Antibody variants against the ricin B-type lectin domain of xylanase A

The target is the ricin B-type lectin domain of endo-1,4-beta-xylanase A from Streptomyces lividans.

Target sequence: SGRCLDVPDASTSDGTQLQLWDCHSGTNQQWAATDAGELRVYGDKCLDAAGTSNGSKVQIYSCWGGDNQKWRLNSDGSVVGVQSGLCLDAVGNGTANGTLIQLYTCSNGSNQRWTRT

Starting antibody Fv, numbered sequentially along each chain: VH: EVQLVQSGAEVKKPGASVKVSCKASGYTFTDHFIHWVRQAPGQGLEWIGGINPLSLVPKYRQKFQGRVTMTADTSTSTVYMELSSLRSEDTAVYYCARDDVDDPPTSPVSALGVWGQGTLVTVSS VL: DVQVTQSPSSLSASVGDRVTITCRSSQSLPEYRGKSFLSWYLHKPGKAPQLLIYEASSRASGVPDRFSGSGSGTDFTLTISSLQPEDFATYYCMQYFQSPYTFGQGTKVEIK

A model of the two together, with the target as the first chain:
């Protein structure tokens, strides 16, 4: 979609759900992949799956090392949760600023296709 | 009533394969992982792997990678575990277990709350 | 991989005794939402294992009050406050913080 994975309002609070937002240089869009499979923001917060079901919230949470904070970044652009096997998904095929991010069954749809920059 | 009902005992020769079924009932099949755990004679419990019936993506303990296949059939609410290239040390009772104590699940990380009755697999020459 | 080791391997006890079994992990188990991901199971020959305790200290539905779990980090304990005849079994801890999930070697509780 050309928009970026974004922590709303640059929040550092555990449980803050991710969104799509116009790409910028702020730290709330700067994700670092670790050798352990984490995607970190702010150094100590991780991309976190709150559940293992379709529609489960994708949020930031303090890094703890569990598989619900580990992701496989595939060559087809999919980002797959290690715990669930489900894909990082922009809700409702939305592309607008503020579109929420969830887990959903992998579909190869454009709302599940992500590019590293 | 939540139940996991497994297929019956099997006797196999070394080098063969076995496929054990685990039929689930009493809950929404795709809401919970199914794990497989075995116990060889005189040994403790050993986790083999698990599968999420929603994603159909399995996870396997490394020592079984390449020999084990876990699949799910949502139309029959049944999970299968197939173990190939059987050896005498694969003789064990194999259990399936559903994760999470809650239905629907409330946690992304869950213990093994519901167990099948076990399936004895005997590998002998 | 995270390993867990139980102590003792076996014990003999009488009905009414307080029994304590320990489980030590090879590395500290990180908490998530204030919980440690260690569980305890009861296993009798010819029967399926039964979940007793999850998240280190939460009792599973239908499990009697005499069973309790405690601990954090590397050291976890299952306590049976007053042993009953049906409690003679083998007990296993399991860490499920990260794959592969791993069981302790078991503790056999026998009648004296």
């Amino acid at each position: 979609s050309g928009r970026c994975l974004d922590v709303p309002d640059a929040s550092t609070s555990d449980g803050t759900q991710l969104q799509l937002w116009d790409c910028h240089s702020g730290t709330n869009q700067q994700w670092a992949a670790t050798d352990a499979g984490e995607l970190r923001v702010y150094g100590d917060k991780c991309l976190d799956a709150a559940g293992t079901s379709n529609g489960s919230k994708v949020q930031i949470y303090s890094c703890w090392g569990g598989d619900n904070q580990k992701w496989r970044l595939n060559s087809d652009g999919s980002v797959v949760g290690v715990q669930s096997g489900l894909c990082l998904d922009a809700v409702g095929n939305g592309t607008a600023n503020g579109t929420l991010i969830q887990l959903y069954t992998c579909s190869n749809g454009s709302n599940q296709r992500w590019t590293r920059t | 009533e939540v139940q996991l009902v497994q297929s019956g005992a099997e006797v196999k020769k070394p080098g063969a394969s076995v496929k054990v079924s685990c039929k689930a009932s009493g809950y929404t099949f795709t809401d919970h992982f199914i794990h497989w755990v075995r116990q060889a004679p005189g040994q403790g419990l050993e986790w083999i792997g698990g599968i999420n019936p929603l994603s159909l993506v399995p996870k396997y303990r490394q020592k079984f990678q390449g020999r084990v296949t876990m699949t799910a059939d949502t139309s029959t609410s049944t999970v299968y575990m197939e173990l190939s290239s059987l050896r005498s040390e694969d003789t064990a009772v194999y259990y399936c277990a559903r994760d999470d104590v809650d239905d629907p699940p409330t946690s992304p990380v869950s213990a093994l709350g519901v167990w099948g009755q076990g399936t004895l697999v005997t590998v002998s020459s | 991989d995270v390993q867990v080791t139980q102590s003792p391997s076996s014990l003999s006890a009488s009905v009414g005794d307080r029994v304590t079994i320990t489980c030590r992990s090879s590395q500290s188990l990180p908490e998530y939402r204030g919980k440690s991901f260690l569980s305890w199971y009861l296993h009798k020959p010819g029967k399926a294992p039964q979940l007793l305790i999850y998240e280190a200290s939460s009792r599973a539905s239908g499990v009697p009050d005499r069973f309790s779990g405690s601990g954090s980090g590397t050291d976890f304990t299952l306590t049976i406050s007053s042993l009953q005849p049906e409690d003679f079994a083998t007990y296993y801890c399991m860490q499920y913080f990260q794959s592969p999930y791993t069981f302790g070697q078991g503790t056999k509780v026998e009648i004296k």

All structures and binding outcomes here are computed predictions, untested by experiment.

Heavy Pro108, in CDR-H3, rests against target Ala50, Gly51 and Asn68, and its backbone hydrogen-bonds to target Gln83. Is there any binding benefit from Pro108→Ser?

Result: No predicted benefit, no harm. Serine keeps only the Gly51 contact and the backbone bond, which suggests that proline's other packing is dispensable.

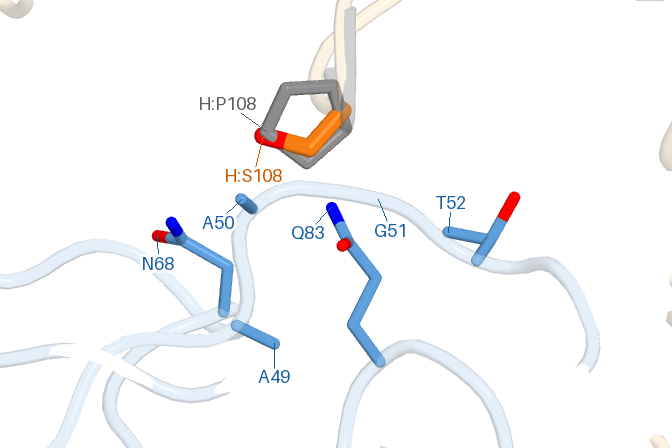
Heavy Pro108→Ser, old side chain gray and new orange, with target residues including Gly51 and Gln83 in blue. These views use one predicted model apiece and draw its polar contacts as dashes; the description keeps to bonds found in a majority of the models.

Heavy Phe33 touches target Thr52, and light Pro30 touches target Trp64. How would heavy Phe33→Leu/light Pro30→Trp change engagement with the target?

Result: Predicted engagement is essentially unchanged. Both replacements keep the same partners, so these positions seem to tolerate hydrophobic side chains of different sizes.

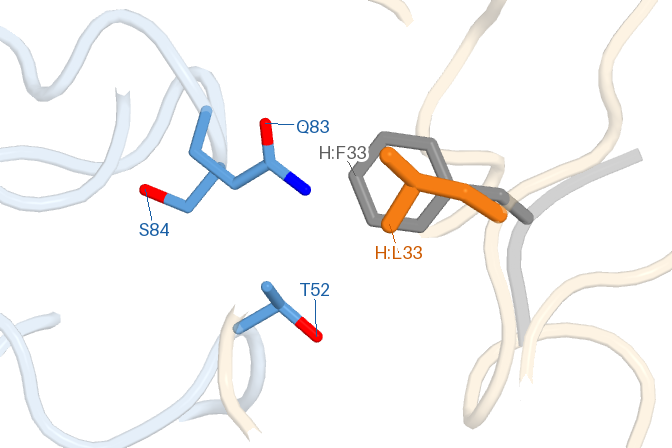
Heavy Phe33→Leu with target Thr52, Gln83 and Ser84.

Heavy Leu54, in CDR-H2, lies against target Ser53, Asn54 and Leu86. What happens to binding with Leu54→Glu?

Result: Predicted binding increases, and this variant becomes the running best. Glutamate keeps those contacts and hydrogen-bonds to the target Asn54 backbone, while heavy Asn52 gains a bond to the target Thr52 backbone. These polar additions probably explain the gain.

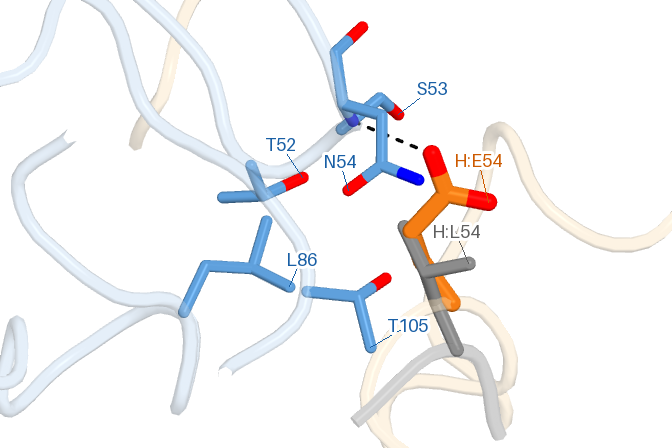
Heavy Leu54→Glu with target Ser53, Asn54 and Leu86.

Light Tyr32, in CDR-L1, hydrogen-bonds to target Asp48 and Asn68 and nestles against target Asp48, Tyr61 and Trp64. Does Tyr32→Asn damage binding?

Result: It does; predicted binding suffers. Asparagine retains only the Trp64 contact. Although polar, it is probably too short to reach the partners of tyrosine's hydroxyl.

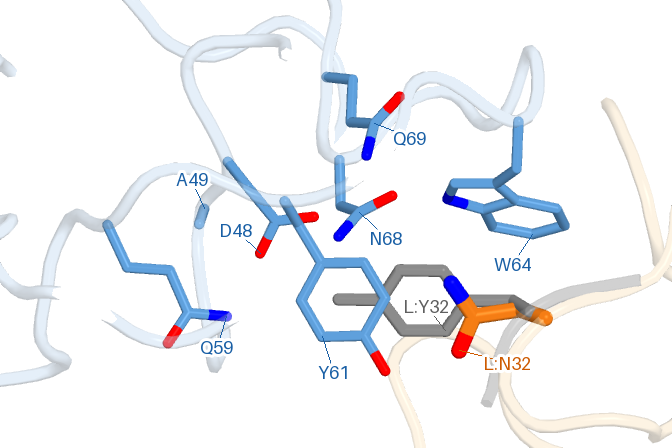
Light Tyr32→Asn with target Asp48, Tyr61, Trp64 and Asn68.

Heavy Ser107, in CDR-H3, makes no consistent target contact. With Ser107→Trp, does the binder hold on any differently?

Result: Not really; the modelled hold is much as before. Tryptophan only grazes target Ala50, so its large ring apparently adds little useful surface.

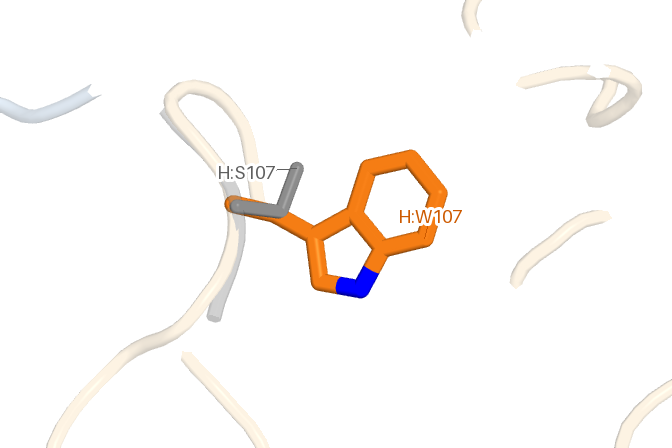
Heavy Ser107→Trp, with no target residue near enough to draw.

Is there any benefit from heavy Ser107→Ile/light Tyr32→Leu, replacing that free serine and the tyrosine bonded to target Asp48 and Asn68?

Result: None; the pair is a predicted liability. Isoleucine finds no lasting partner. Leucine still meets target Tyr61 and Trp64 but cannot make tyrosine's hydrogen bonds, the likelier cause of the decline.

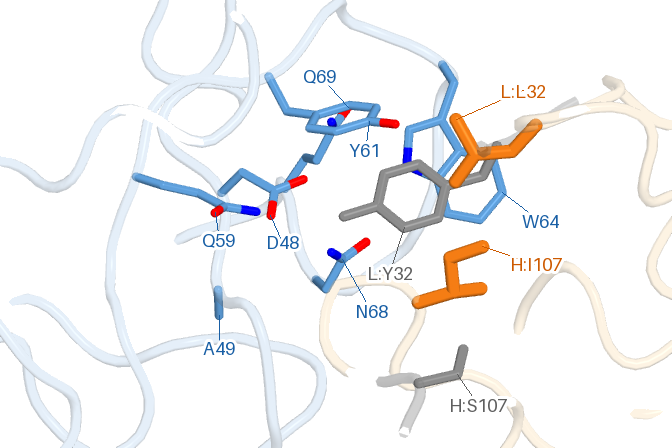
Heavy Ser107→Ile/light Tyr32→Leu with target Asp48, Tyr61, Trp64 and Asn68.

Heavy Glu54 bonds to the target Asn54 backbone, and light Arg33 leans on target Tyr61. How would heavy Glu54→Leu/light Arg33→Tyr change engagement?

Result: Computed engagement stays level, so the running best keeps Glu54. Leucine gives up the backbone bond, while the new tyrosine hydrogen-bonds to target Gln59 and, through its backbone, to target Tyr61. Loss and gain may cancel.

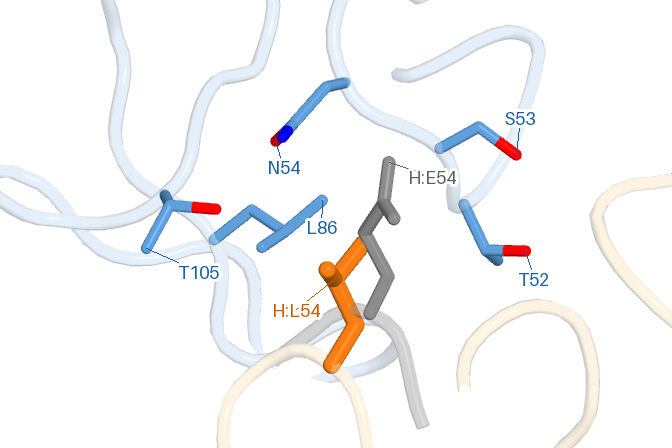
Heavy Glu54→Leu with target Ser53, Asn54 and Leu86.

What happens to binding with heavy Glu54→Leu/Ser107→Tyr, which replaces the glutamate bonded to target Asn54 and the unengaged serine?

Result: Predicted binding decreases. Tyrosine spreads over target Ala49 through Thr52, Asn68 and Gln83, but the hydrogen bonds that came with glutamate disappear. Broader packing apparently fails to compensate.

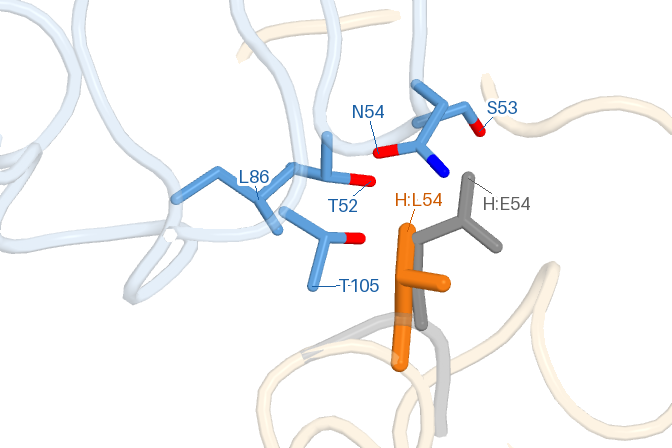
Heavy Glu54→Leu with target Thr52, Ser53 and Asn54.

Heavy Asn52 bonds to the backbones of target Thr52 and Ser84, and light Tyr32 to target Asp48 and Asn68. Does heavy Asn52→Ser/light Tyr32→Trp damage binding?

Result: It does; modelled binding suffers. Both positions lose their hydrogen bonds, though tryptophan still contacts target Tyr61 and Trp64. The salt bridge from heavy Lys59 to target Asp67 also goes. Either substitution could be responsible.

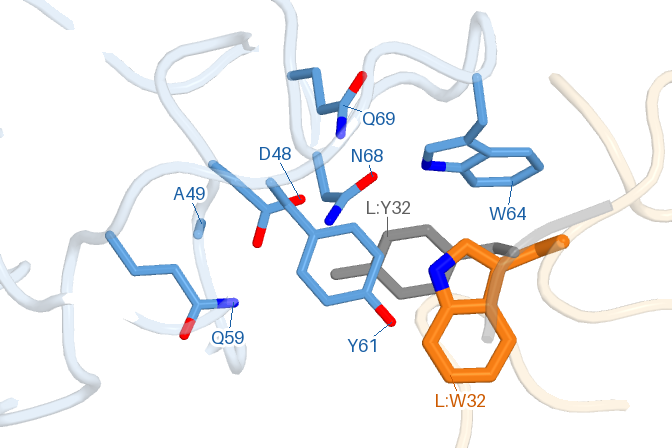
Light Tyr32→Trp with target Asp48, Tyr61, Trp64 and Asn68.

Heavy Pro105, in CDR-H3, has no stable partner, whereas heavy Glu54 bonds to target Asn54. With Glu54→Leu/Pro105→Val, does the binder hold on differently?

Result: Yes, it is predicted to hold better, and both substitutions enter the running best. The valine backbone bonds to target Ser56, and heavy Pro104 forms backbone-to-backbone hydrogen bonds with target Thr52 and Ser53. Earlier variants restoring Leu54 bring no gain, so the likely cause is a loop freed from the constraint of Pro105.

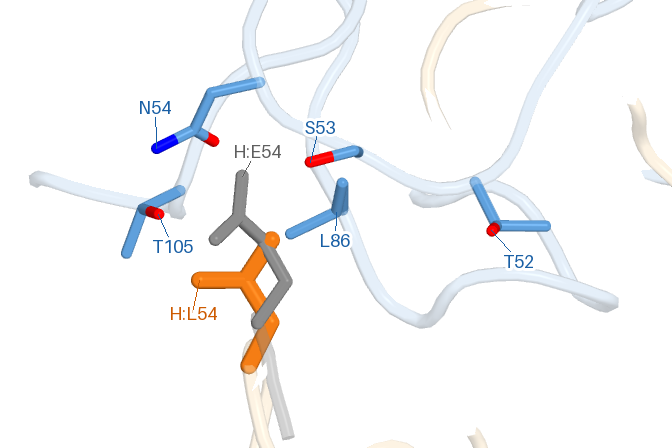
Heavy Glu54→Leu with target Thr52, Ser53 and Leu86.

Light Arg33 now only brushes target Ala50, Gln59 and Tyr61. Is there any benefit from Arg33→His?

Result: None; it is a predicted liability. Histidine settles against Tyr61, but heavy Pro104 loses its backbone bonds to target Thr52 and Ser53. The harm may therefore be indirect, through the seating of CDR-H3.

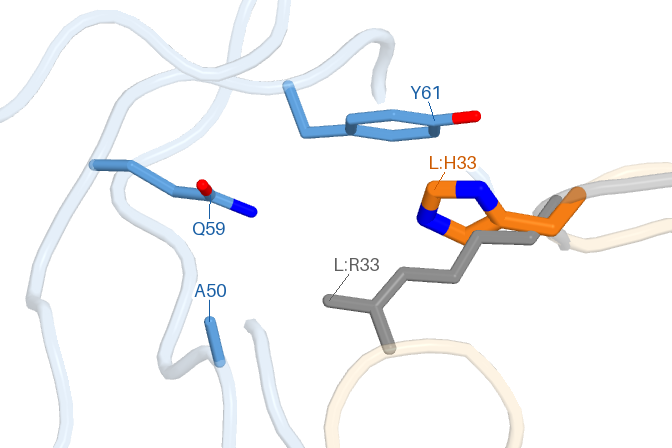
Light Arg33→His with target Ala50, Gln59 and Tyr61.

Heavy Val109 contacts target Trp64, while light Arg33 skims target Ala50, Gln59 and Tyr61. How would heavy Val109→Asn/light Arg33→Met change engagement?

Result: Predicted engagement is about the same, and neither is kept. Asparagine adds a hydrogen bond to target Gln83, and methionine's backbone bonds to target Tyr61. Heavy Lys59 loses its own bond to Gln83, possibly offsetting these gains.

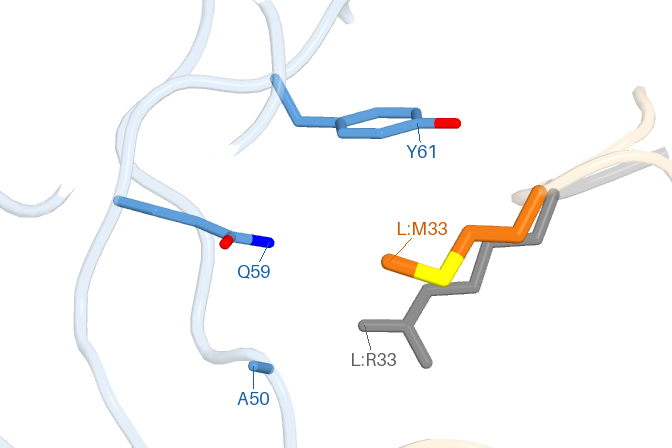
Light Arg33→Met with target Ala50, Gln59 and Tyr61.

Heavy Pro108 contacts target Ala50, Asn68 and Gln83, and heavy Val109 sits against target Trp64. What happens to binding with Pro108→Thr/Val109→Asn?

Result: Predicted binding increases slightly, making this the running best. Threonine preserves proline's contacts, asparagine trades Trp64 for a hydrogen bond to Gln83, and the heavy Pro104 backbone gains a further bond to target Thr52. A better polar fit is plausible, though neither substitution earns the credit alone.

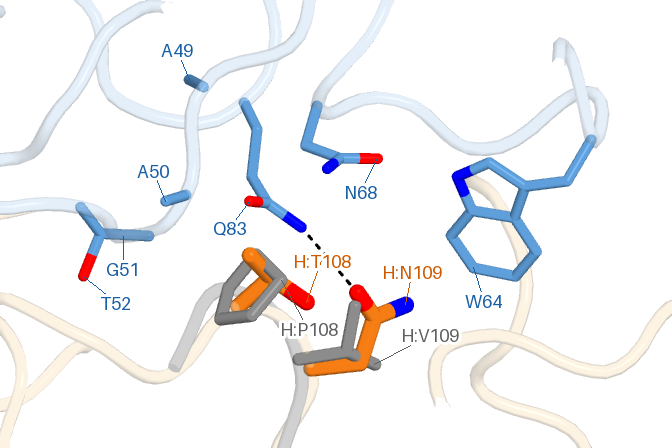
Heavy Pro108→Thr/Val109→Asn with target Ala50, Trp64, Asn68 and Gln83.

Heavy Ser107 now grazes target Ala50, Gly51 and Thr52, and light Arg33 bonds to the target Ala50 backbone. Does heavy Ser107→Val/light Arg33→Val damage binding?

Result: It does; predicted binding suffers badly. Both valines make only glancing contact, arginine's bond is gone, and heavy Pro104 loses its bonds to target Thr52 and Ser53. One or both branched side chains may unseat CDR-H3.

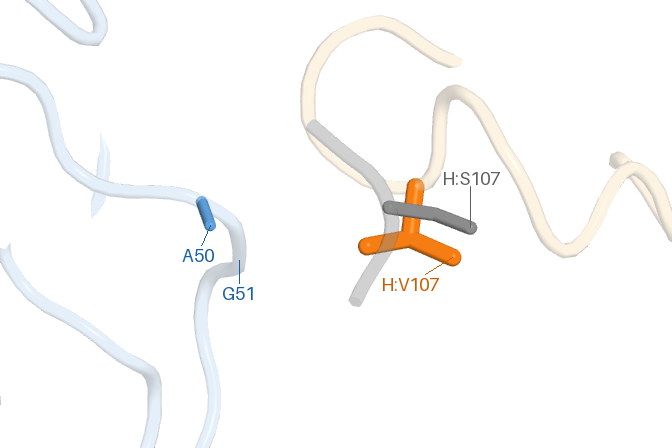
Heavy Ser107→Val with target Ala50 and Gly51.

Heavy Thr108 touches target Ala50 and Asn68, and both it and heavy Asn109 bond to target Gln83. With Thr108→Pro/Asn109→Tyr, does the binder hold on differently?

Result: Yes, its predicted hold weakens. Proline keeps threonine's contacts, while tyrosine covers target Trp64, Asn68 and Gln83 and bonds to the target Asp67 backbone. Losing asparagine's bond to Gln83 and a heavy Pro104 bond to target Thr52 may outweigh this.

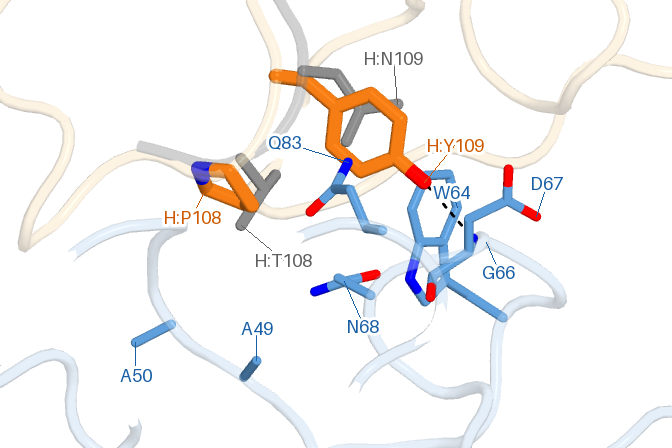
Heavy Thr108→Pro/Asn109→Tyr with target Trp64, Asp67, Asn68 and Gln83.

Light Phe97, in CDR-L3, lies across target Trp64, Gly65 and Gly66, and heavy Thr108 meets target Ala50, Asn68 and Gln83. Is there any benefit from heavy Thr108→Pro/light Phe97→Tyr?

Result: None; it is a large predicted liability. Tyrosine bonds to the Trp64 backbone but leaves Gly66, proline exchanges Ala50 for Trp64, and heavy Pro104 loses its bonds to target Thr52. A shifted CDR-H3 may contribute, but the contacts do not fully explain so large a drop.

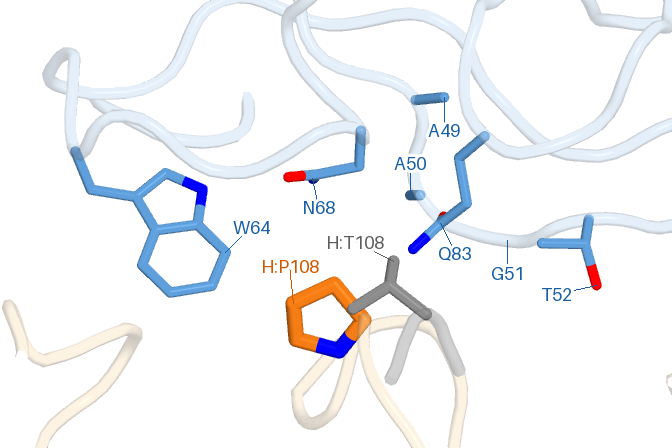
Heavy Thr108→Pro with target Ala50, Trp64, Asn68 and Gln83.

Heavy Pro104 rests on target Ser53 and pairs its backbone with target Thr52 and Ser53. How would Pro104→Lys change engagement?

Result: It weakens predicted engagement. Lysine touches both residues and bonds to Thr52, but the Ser53 backbone bond is lost, as is the bond from heavy Thr108 to target Gln83. Proline's rigidity probably helps hold the loop in register.

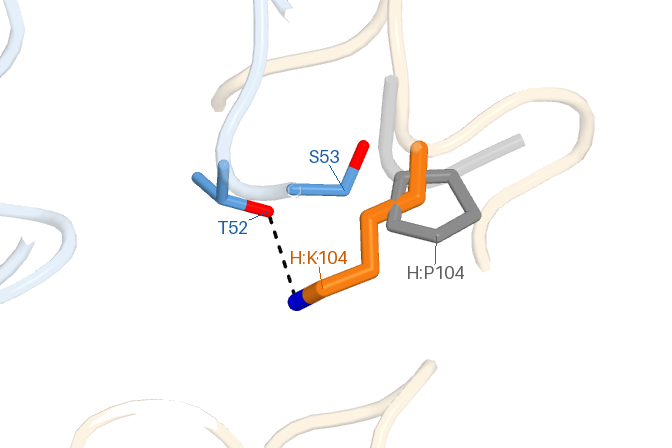
Heavy Pro104→Lys with target Thr52 and Ser53.

The overall best design carries heavy Pro105→Val/Pro108→Thr/Val109→Asn, with heavy position 54 back at leucine. Its interface is confidently modelled, and its predicted binding is far better than the starting design's.

Final sequence: VH: EVQLVQSGAEVKKPGASVKVSCKASGYTFTDHFIHWVRQAPGQGLEWIGGINPLSLVPKYRQKFQGRVTMTADTSTSTVYMELSSLRSEDTAVYYCARDDVDDPVTSTNSALGVWGQGTLVTVSS VL: DVQVTQSPSSLSASVGDRVTITCRSSQSLPEYRGKSFLSWYLHKPGKAPQLLIYEASSRASGVPDRFSGSGSGTDFTLTISSLQPEDFATYYCMQYFQSPYTFGQGTKVEIK

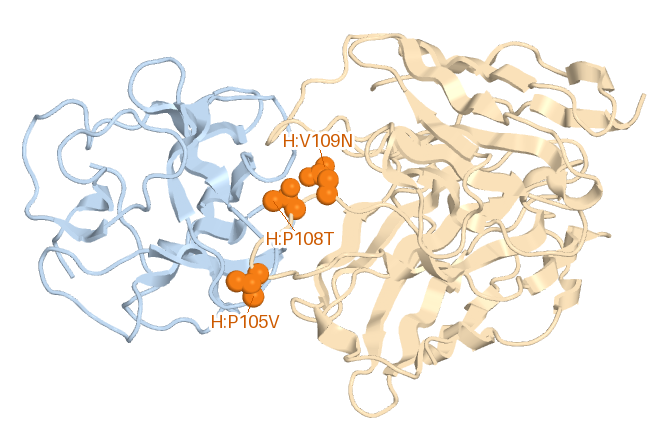
The final complex, target pale blue and binder pale orange, with side chains that differ from the start as orange spheres.

The predictions favor a CDR-H3 whose backbone hydrogen-bonds to target Thr52, Ser53 and Ser56. That goes with proline at heavy 104 and valine at heavy 105, while small polar residues at heavy 108 and 109 together add a little near target Gln83. In CDR-H2, polar heavy Asn52 and Ser55 hold the target Ser84 backbone. Glutamate at heavy 54 helps the starting design, though leucine serves alongside heavy Val105.

On the light chain, the predictions favor tyrosine at 32, the only residue tried there that both packs against target Tyr61 and Trp64 and bonds to target Asp48 and Asn68. Hydrophobic light Pro30, Phe37 and Phe97 complete the patch around Trp64. Light 33 suits arginine, with tyrosine and methionine tolerated in paired substitutions.

The predictions argue against replacing light Tyr32, against histidine at light 33, and against substitutions on either chain that loosen the backbone bonds of heavy Pro104. Variants with bulky aromatics at heavy 107 or 109 bring no predicted gain, even when they cover more of the target.